Interviewer: The target is an acylphosphatase from Thermogymnomonas acidicola: MGMKSYRVRFFGRVQGVNFRRSTADMARRLGVRGWVMNMPDGSVEALLQGPEERVRELVDYCRTSIRLASVTRVQLEEVEAEEFMDFTVRL

The starting design is an antibody Fv, numbered sequentially along each chain: VH: EVQLQQSGPELVKPGASVKISCKASGYTFTDYYMHWVKQSHGKSLEWVGYTFLRVNYRGYNQKFKSKATLTLDNSSRTAYMELRSLTSEDSAVYYCVRKNNGRDGFALAYWGQGTTLTVSS VL: DIKMTQSPSSMYASLGERVTITCKASQGINNYVSWFQQKPGKSPKTLIYRTSNLADGVPSRFSGSGSGQDYSLTISSLEYEDMGIYYCLQAYLAPATFGAGTKLELK

In silico complex, binder last:
Amino acid sequence: MGMKSYRVRFFGRVQGVNFRRSTADMARRLGVRGWVMNMPDGSVEALLQGPEERVRELVDYCRTSIRLASVTRVQLEEVEAEEFMDFTVRL
Amino acid sequence: EVQLQQSGPELVKPGASVKISCKASGYTFTDYYMHWVKQSHGKSLEWVGYTFLRVNYRGYNQKFKSKATLTLDNSSRTAYMELRSLTSEDSAVYYCVRKNNGRDGFALAYWGQGTTLTVSS
Amino acid sequence: DIKMTQSPSSMYASLGERVTITCKASQGINNYVSWFQQKPGKSPKTLIYRTSNLADGVPSRFSGSGSGQDYSLTISSLEYEDMGIYYCLQAYLAPATFGAGTKLELK
Repeated sequence: MGMKSYRVRFFGRVQGVNFRRSTADMARRLGVRGWVMNMPDGSVEALLQGPEERVRELVDYCRTSIRLASVTRVQLEEVEAEEFMDFTVRL
Repeated sequence: EVQLQQSGPELVKPGASVKISCKASGYTFTDYYMHWVKQSHGKSLEWVGYTFLRVNYRGYNQKFKSKATLTLDNSSRTAYMELRSLTSEDSAVYYCVRKNNGRDGFALAYWGQGTTLTVSS
Repeated sequence: DIKMTQSPSSMYASLGERVTITCKASQGINNYVSWFQQKPGKSPKTLIYRTSNLADGVPSRFSGSGSGQDYSLTISSLEYEDMGIYYCLQAYLAPATFGAGTKLELK
């Protein structure tokens, strides 16, 4: 059971719509660690740490299930990263 | 009432293994991380690792990865830490600690009473 | 690993005195700091988590503050039961790491 890290970028109407909080709540439920933050270009970036299937489940939730959000594109890339102890909403 | 009851003191010889237990009550065992902490010489605290039964996770401080094995038994609501190939450096008090859930961040809220391990020739 | 440098290692203080203990992290830890009190022969007791949140049952004379790399625990008016050893913990990145402790003794 390998902990892997993924950098993910969500594009669309994703800021000001409770996206980061909804992502963090679901991440904690799924046991995914890392962080999520707003980016200056209006996108949301996350580092998601967990088994690939849990990370993909979280990404699918964020893409389809956050009521006020509208995700138009997602970029996902496996990366090397330090292991986080929890899931954090960043400034 | 959340309670963590640990097994009693152990006096063992170098080279042996020991399995310390931590019986949980007062909450839904599968829903919370259980962490383990080592305290050497009554002062120095070190994080050993965790288990999380809901998603069948366990993780280790790299320093302890070859020394400790963390397991869970949901039917008995008991967490275990096995320490192998014991040396005098393993003599310490070991705590299990339940992490609270929530948006308030990482909170080690409920501590077991500690298990004293003495490794002596 | 993130190092937590805790100061002072020990101190004497009088009843009613304002006491401040500090921890400096070797990098930013996004407020993921907890504080613990330990009395002789007892398990650690959690006082503060996430920098400033008071744990259940902890007296309001305890408070925490800080950001970035610099964090502190304050006892506004020292009482007899506050003697013991105090520890900080960062739990931002694995492995979680503790400060070396501050022994608080009555003057």

How does it sit?

Designer: Light CDR3 lies along the target loop from Glu82 to Met85, making backbone hydrogen bonds. Heavy Trp47, heavy Phe106 and light Ala96 gather around target Met85, while heavy CDR2 covers target Gly31, Arg33, Pro51 and Arg54. Every structure and change in binding here is computed, not measured.

Interviewer: What about heavy tyrosine 57 to valine, with light tyrosine 32 to serine, tyrosine 92 to arginine and leucine 93 to alanine?

Designer: Heavy Tyr57 touches target Met3 and Pro51, light Tyr32 meets target Asp86 and Thr88, and light Tyr92 and Leu93 share target Phe84. This candidate is a poorer predicted binder. Light Arg92 pairs with target Glu82 but nears positive Arg90, and light Ala93 hardly makes contact. Lost packing may contribute, though no edit is isolated.

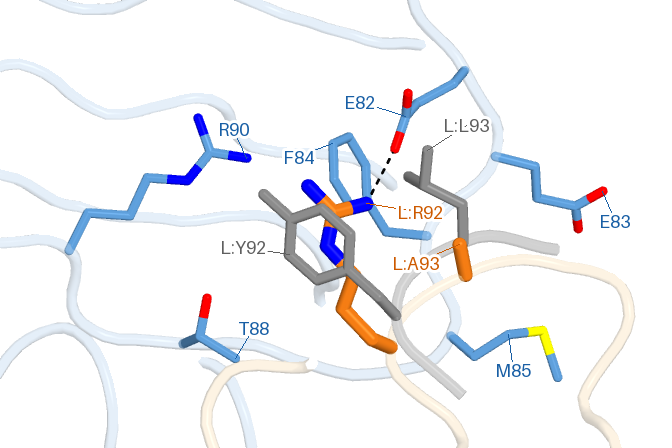
Light tyrosine 92 to arginine and leucine 93 to alanine near target Glu82, Phe84 and Arg90, with old side chains gray, new ones orange and target residues blue. Dashes in these pictures mark polar contacts in a single prediction; a bond that most other predictions lack is treated as absent in the text.

Interviewer: And heavy tyrosine 57 to leucine and arginine 103 to glycine, with light asparagine 30 to aspartate and leucine 93 to lysine?

Designer: Among the old residues, heavy Arg103 pairs with target Asp25 and light Asn30 grazes target Thr88. The combination is predicted to be neutral. Heavy Gly103 loses the pairing, while light Asp30 and Lys93 form salt bridges with target Arg90 and Glu82, respectively. Gains and losses may cancel.

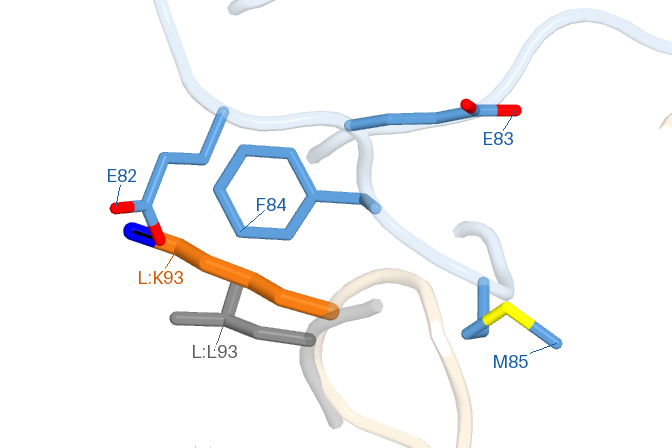
Light leucine 93 to lysine beside target Glu82 and Phe84.

Interviewer: Light leucine 93 to arginine, alone?

Designer: The leucine rests against target Glu82 and Phe84. Replacing it is expected to reduce affinity. Arginine bridges to Glu82 but leaves Phe84, and light Ala96 loses target Met85. The charge pair apparently cannot repay that hydrophobic contact.

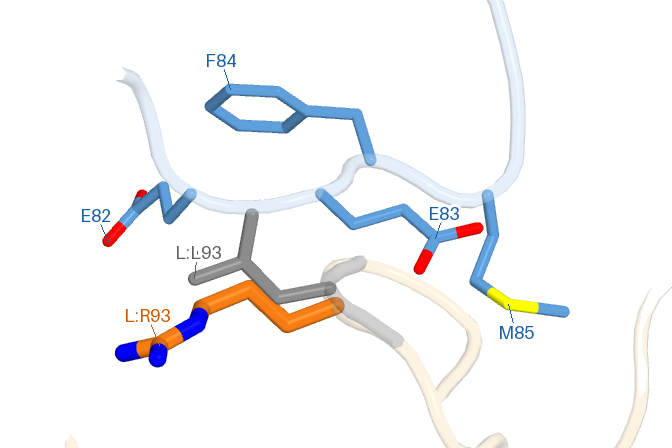
Light leucine 93 to arginine beside target Glu82 and Phe84.

Interviewer: What does heavy valine 55 to alanine do?

Designer: This CDR2 valine leans on target Arg54. Predicted affinity is about unchanged. Alanine still reaches that arginine, so the extra methyl groups seem dispensable.

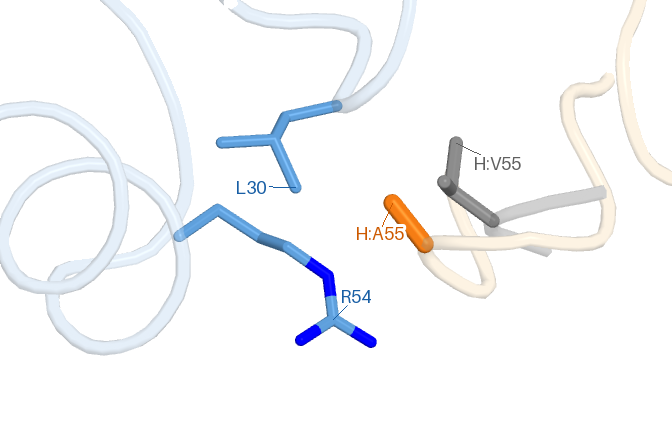
Heavy valine 55 to alanine near target Leu30 and Arg54.

Interviewer: Suppose we combine heavy tyrosine 57 to glycine, arginine 103 to tyrosine and phenylalanine 106 to tyrosine with light asparagine 30 to phenylalanine?

Designer: That alters, among others, heavy Tyr57 on target Pro51 and heavy Phe106 on target Met85. The modelled interaction gets weaker. Heavy Tyr103 finds target Arg21, Ala24 and Val89, and light Phe30 finds target Arg90, but heavy positions 57 and 106 lose steady contact. Those losses plausibly outweigh the gains.

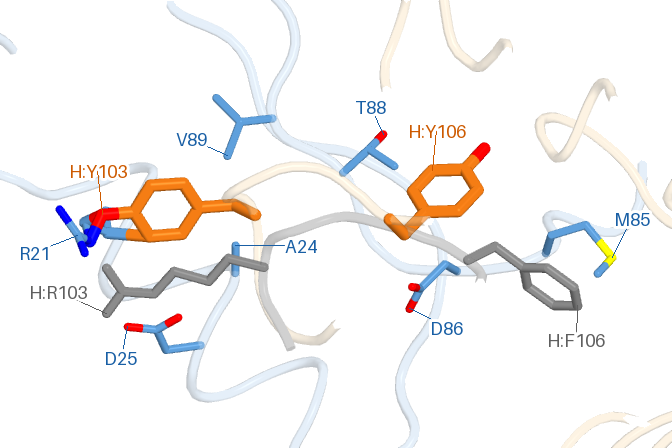
Heavy arginine 103 to tyrosine and phenylalanine 106 to tyrosine near target Arg21, Asp25 and Met85.

Interviewer: Heavy valine 55 to isoleucine?

Designer: This enlarges the side chain against target Arg54, and is predicted to be neutral. Isoleucine also reaches target Pro51, but the position seems tolerant of modest size changes.

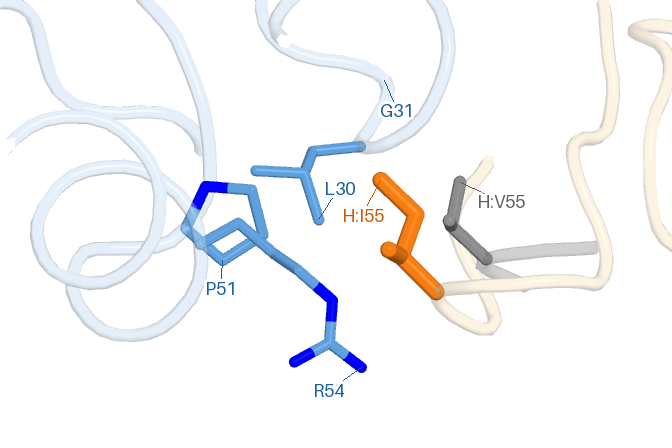
Heavy valine 55 to isoleucine near target Pro51 and Arg54.

Interviewer: How does heavy tyrosine 33 to glutamate fare?

Designer: The CDR1 tyrosine only brushes target Gly31 and Arg33. The edit is expected to enhance affinity, and this candidate becomes the parent sequence. Glutamate forms a salt bridge with target Arg33, probably adding attraction at little cost in packing.

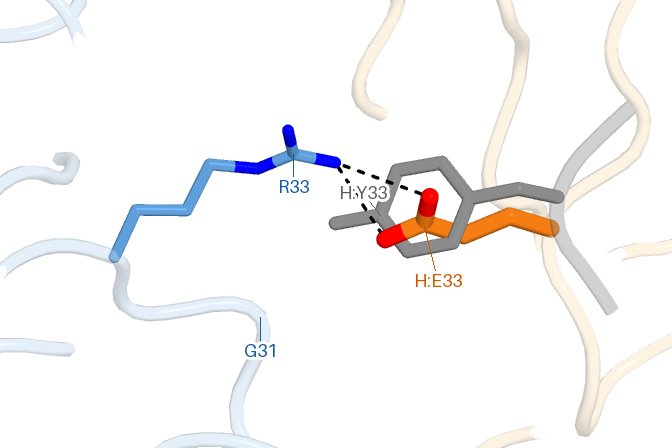
Heavy tyrosine 33 to glutamate beside target Gly31 and Arg33.

Interviewer: Then heavy arginine 54 to glycine, arginine 103 to serine and phenylalanine 106 to tyrosine, with light alanine 96 to arginine?

Designer: The heavy arginines engage target Arg29's backbone and Asp25, respectively, while the other residues touch target Met85. This is a far poorer predicted binder. No reliable arrangement emerges, so new contacts are unknown. Crowding around Met85 is one possible cause.

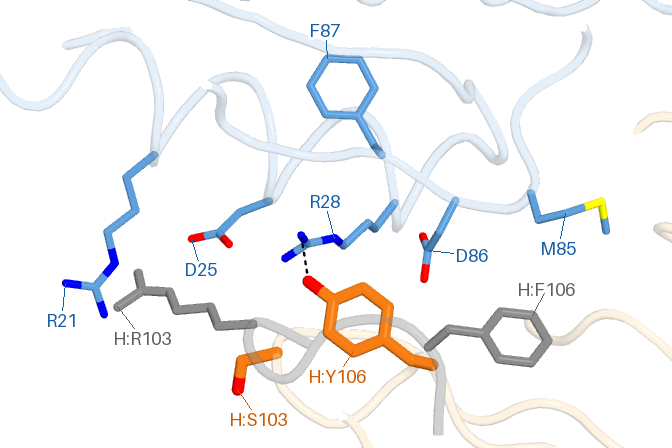
Heavy phenylalanine 106 to tyrosine and arginine 103 to serine near target Asp25, Met85 and Asp86.

Interviewer: What about heavy tyrosine 57 to leucine by itself?

Designer: The ring lies on target Met3 and Pro51. The modelled interaction gets stronger, so leucine joins the parent sequence. It keeps Pro51 and trades Met3 for Gly31, which suggests a better nonpolar fit. The earlier valine and glycine, both in combinations, fail to reach Pro51.

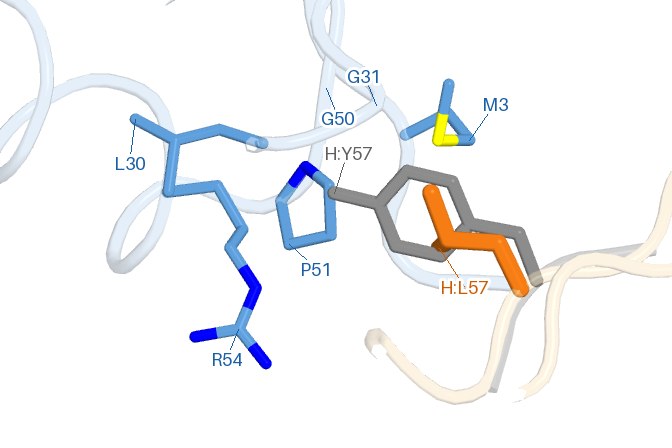
Heavy tyrosine 57 to leucine among target Met3, Gly31 and Pro51.

Interviewer: Heavy aspartate 104 to glycine?

Designer: This CDR3 aspartate has no lasting target contact. The edit is predicted to be neutral, likely because glycine makes none either.

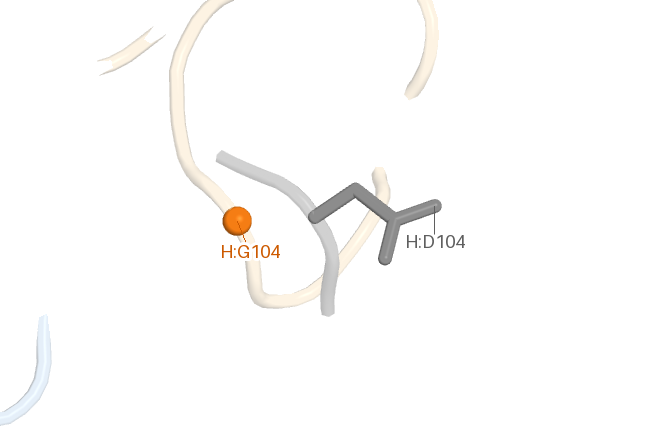
Heavy aspartate 104 to glycine, with no target residue close enough to draw.

Interviewer: And heavy phenylalanine 52 to tyrosine?

Designer: The ring sits against target Gly31. Expected affinity stays much the same. Tyrosine keeps that contact and hydrogen-bonds to the backbone of target Arg28 and Arg29, perhaps merely replacing bonds to water.

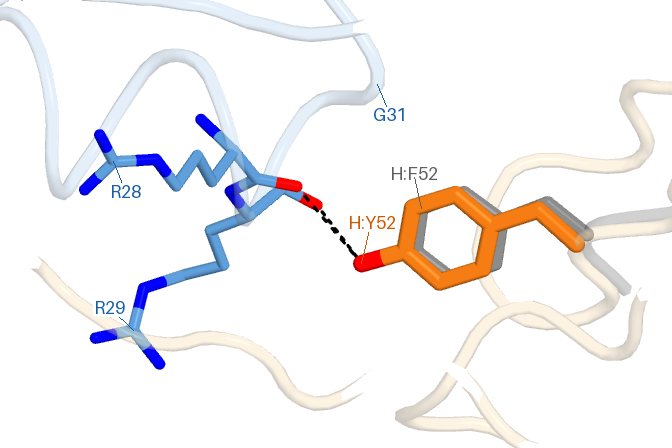
Heavy phenylalanine 52 to tyrosine near target Arg28, Arg29 and Gly31.

Interviewer: What happens with heavy arginine 58 to threonine, lysine 99 to leucine and aspartate 104 to glycine, plus light asparagine 30 to aspartate?

Designer: Heavy Lys99 pairs with target Asp86 but lies near positive Arg33; the others make little or no contact. The set is predicted to be beneficial, and all of it enters the parent sequence. The new residues scarcely touch the target, but heavy Gly105 and light Tyr32 gain hydrogen bonds to target Asp86. Less repulsion or a resettled loop could explain it. No edit can take sole credit, and the glycine alone is predicted to be neutral.

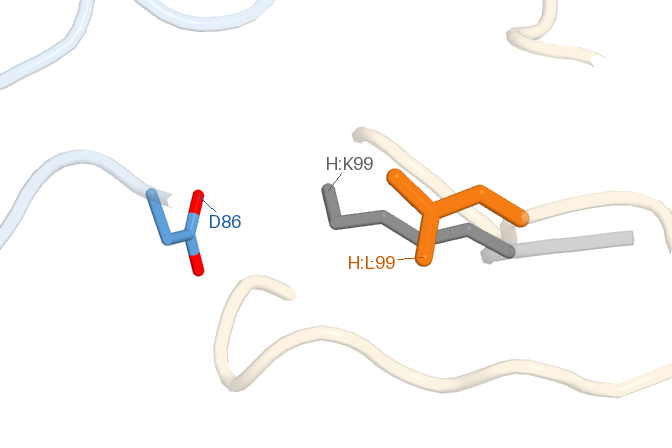
Heavy lysine 99 to leucine near target Asp86.

Interviewer: Heavy phenylalanine 106 to tyrosine, on its own?

Designer: The phenylalanine presses on target Met85, and its backbone bonds to target Asp86. The edit is predicted to be deleterious. Tyrosine touches both but loses that hydrogen bond. Its hydroxyl may fit poorly here, consistent with the earlier candidates carrying it.

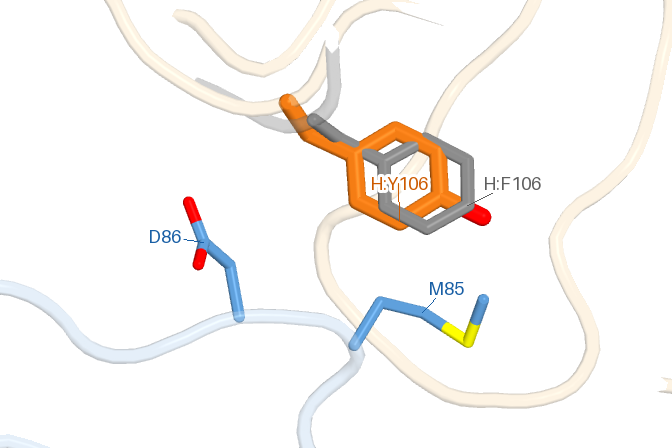
Heavy phenylalanine 106 to tyrosine beside target Met85 and Asp86.

Interviewer: Light leucine 93 to aspartate?

Designer: Leucine still covers target Glu82 and Phe84. The modelled interaction gets much weaker, leaving no dependable structure. Aspartate presumably sacrifices hydrophobic packing while placing negative charge beside an acidic loop.

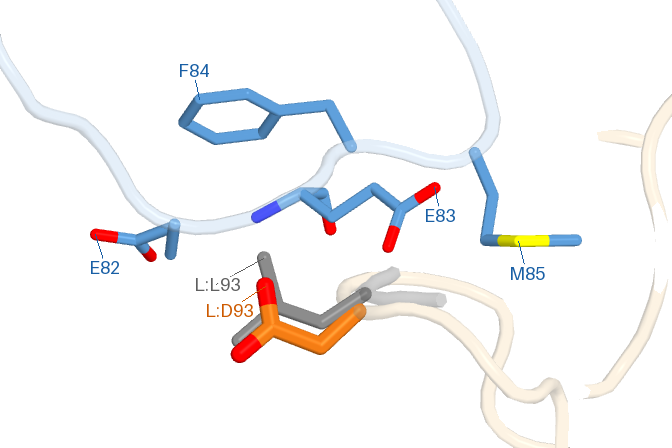
Light leucine 93 to aspartate near target Glu82, Glu83 and Phe84.

Interviewer: How about light alanine 94 to histidine?

Designer: The alanine touches target Glu83 and Met85 and shares a backbone hydrogen bond with Glu83. Predicted binding holds roughly level. Histidine preserves all of this, suggesting the backbone matters more than the side chain.

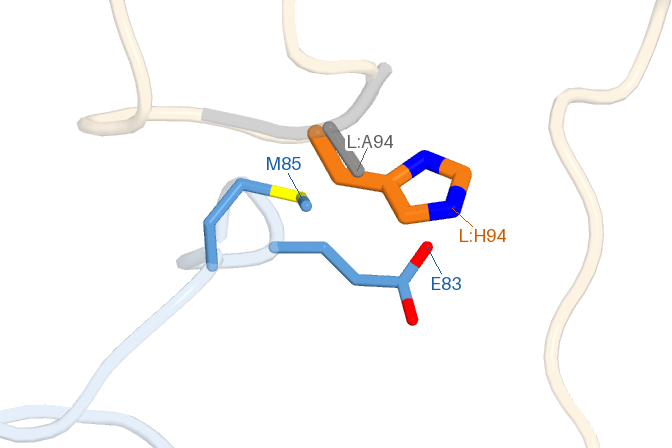
Light alanine 94 to histidine beside target Glu83 and Met85.

Interviewer: Which design comes out best?

Designer: The parent sequence carrying heavy Glu33, Leu57, Thr58, Leu99 and Gly104 with light Asp30: VH: EVQLQQSGPELVKPGASVKISCKASGYTFTDYEMHWVKQSHGKSLEWVGYTFLRVNLTGYNQKFKSKATLTLDNSSRTAYMELRSLTSEDSAVYYCVRLNNGRGGFALAYWGQGTTLTVSS VL: DIKMTQSPSSMYASLGERVTITCKASQGIDNYVSWFQQKPGKSPKTLIYRTSNLADGVPSRFSGSGSGQDYSLTISSLEYEDMGIYYCLQAYLAPATFGAGTKLELK

It is a far better predicted binder than the starting design, with a confidently modelled interface.

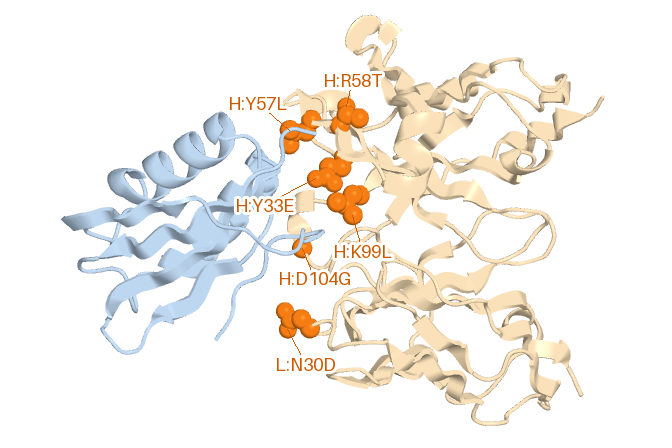
The final complex, with the target pale blue, the binder pale orange and side chains that differ from the start as orange spheres.

Interviewer: So what does this target want from a binder?

Designer: The predictions favor nonpolar cover for target Phe84 and Met85, from light Tyr92, Leu93 and Ala96 and heavy Trp47 and Phe106. They keep backbone hydrogen bonds from light positions 92 and 94 and heavy positions 105 and 106, with light Tyr32 meeting target Asp86 and Thr88. They also favor glutamate at heavy 33 facing target Arg33, and leucine at heavy 57 against target Gly31 and Pro51. Heavy 52, heavy 55 and light 94 tolerate the alternatives tried.

They argue against tyrosine at heavy 106 and against arginine or, especially, aspartate at light 93. A new salt bridge looks most useful where it gives up little packing.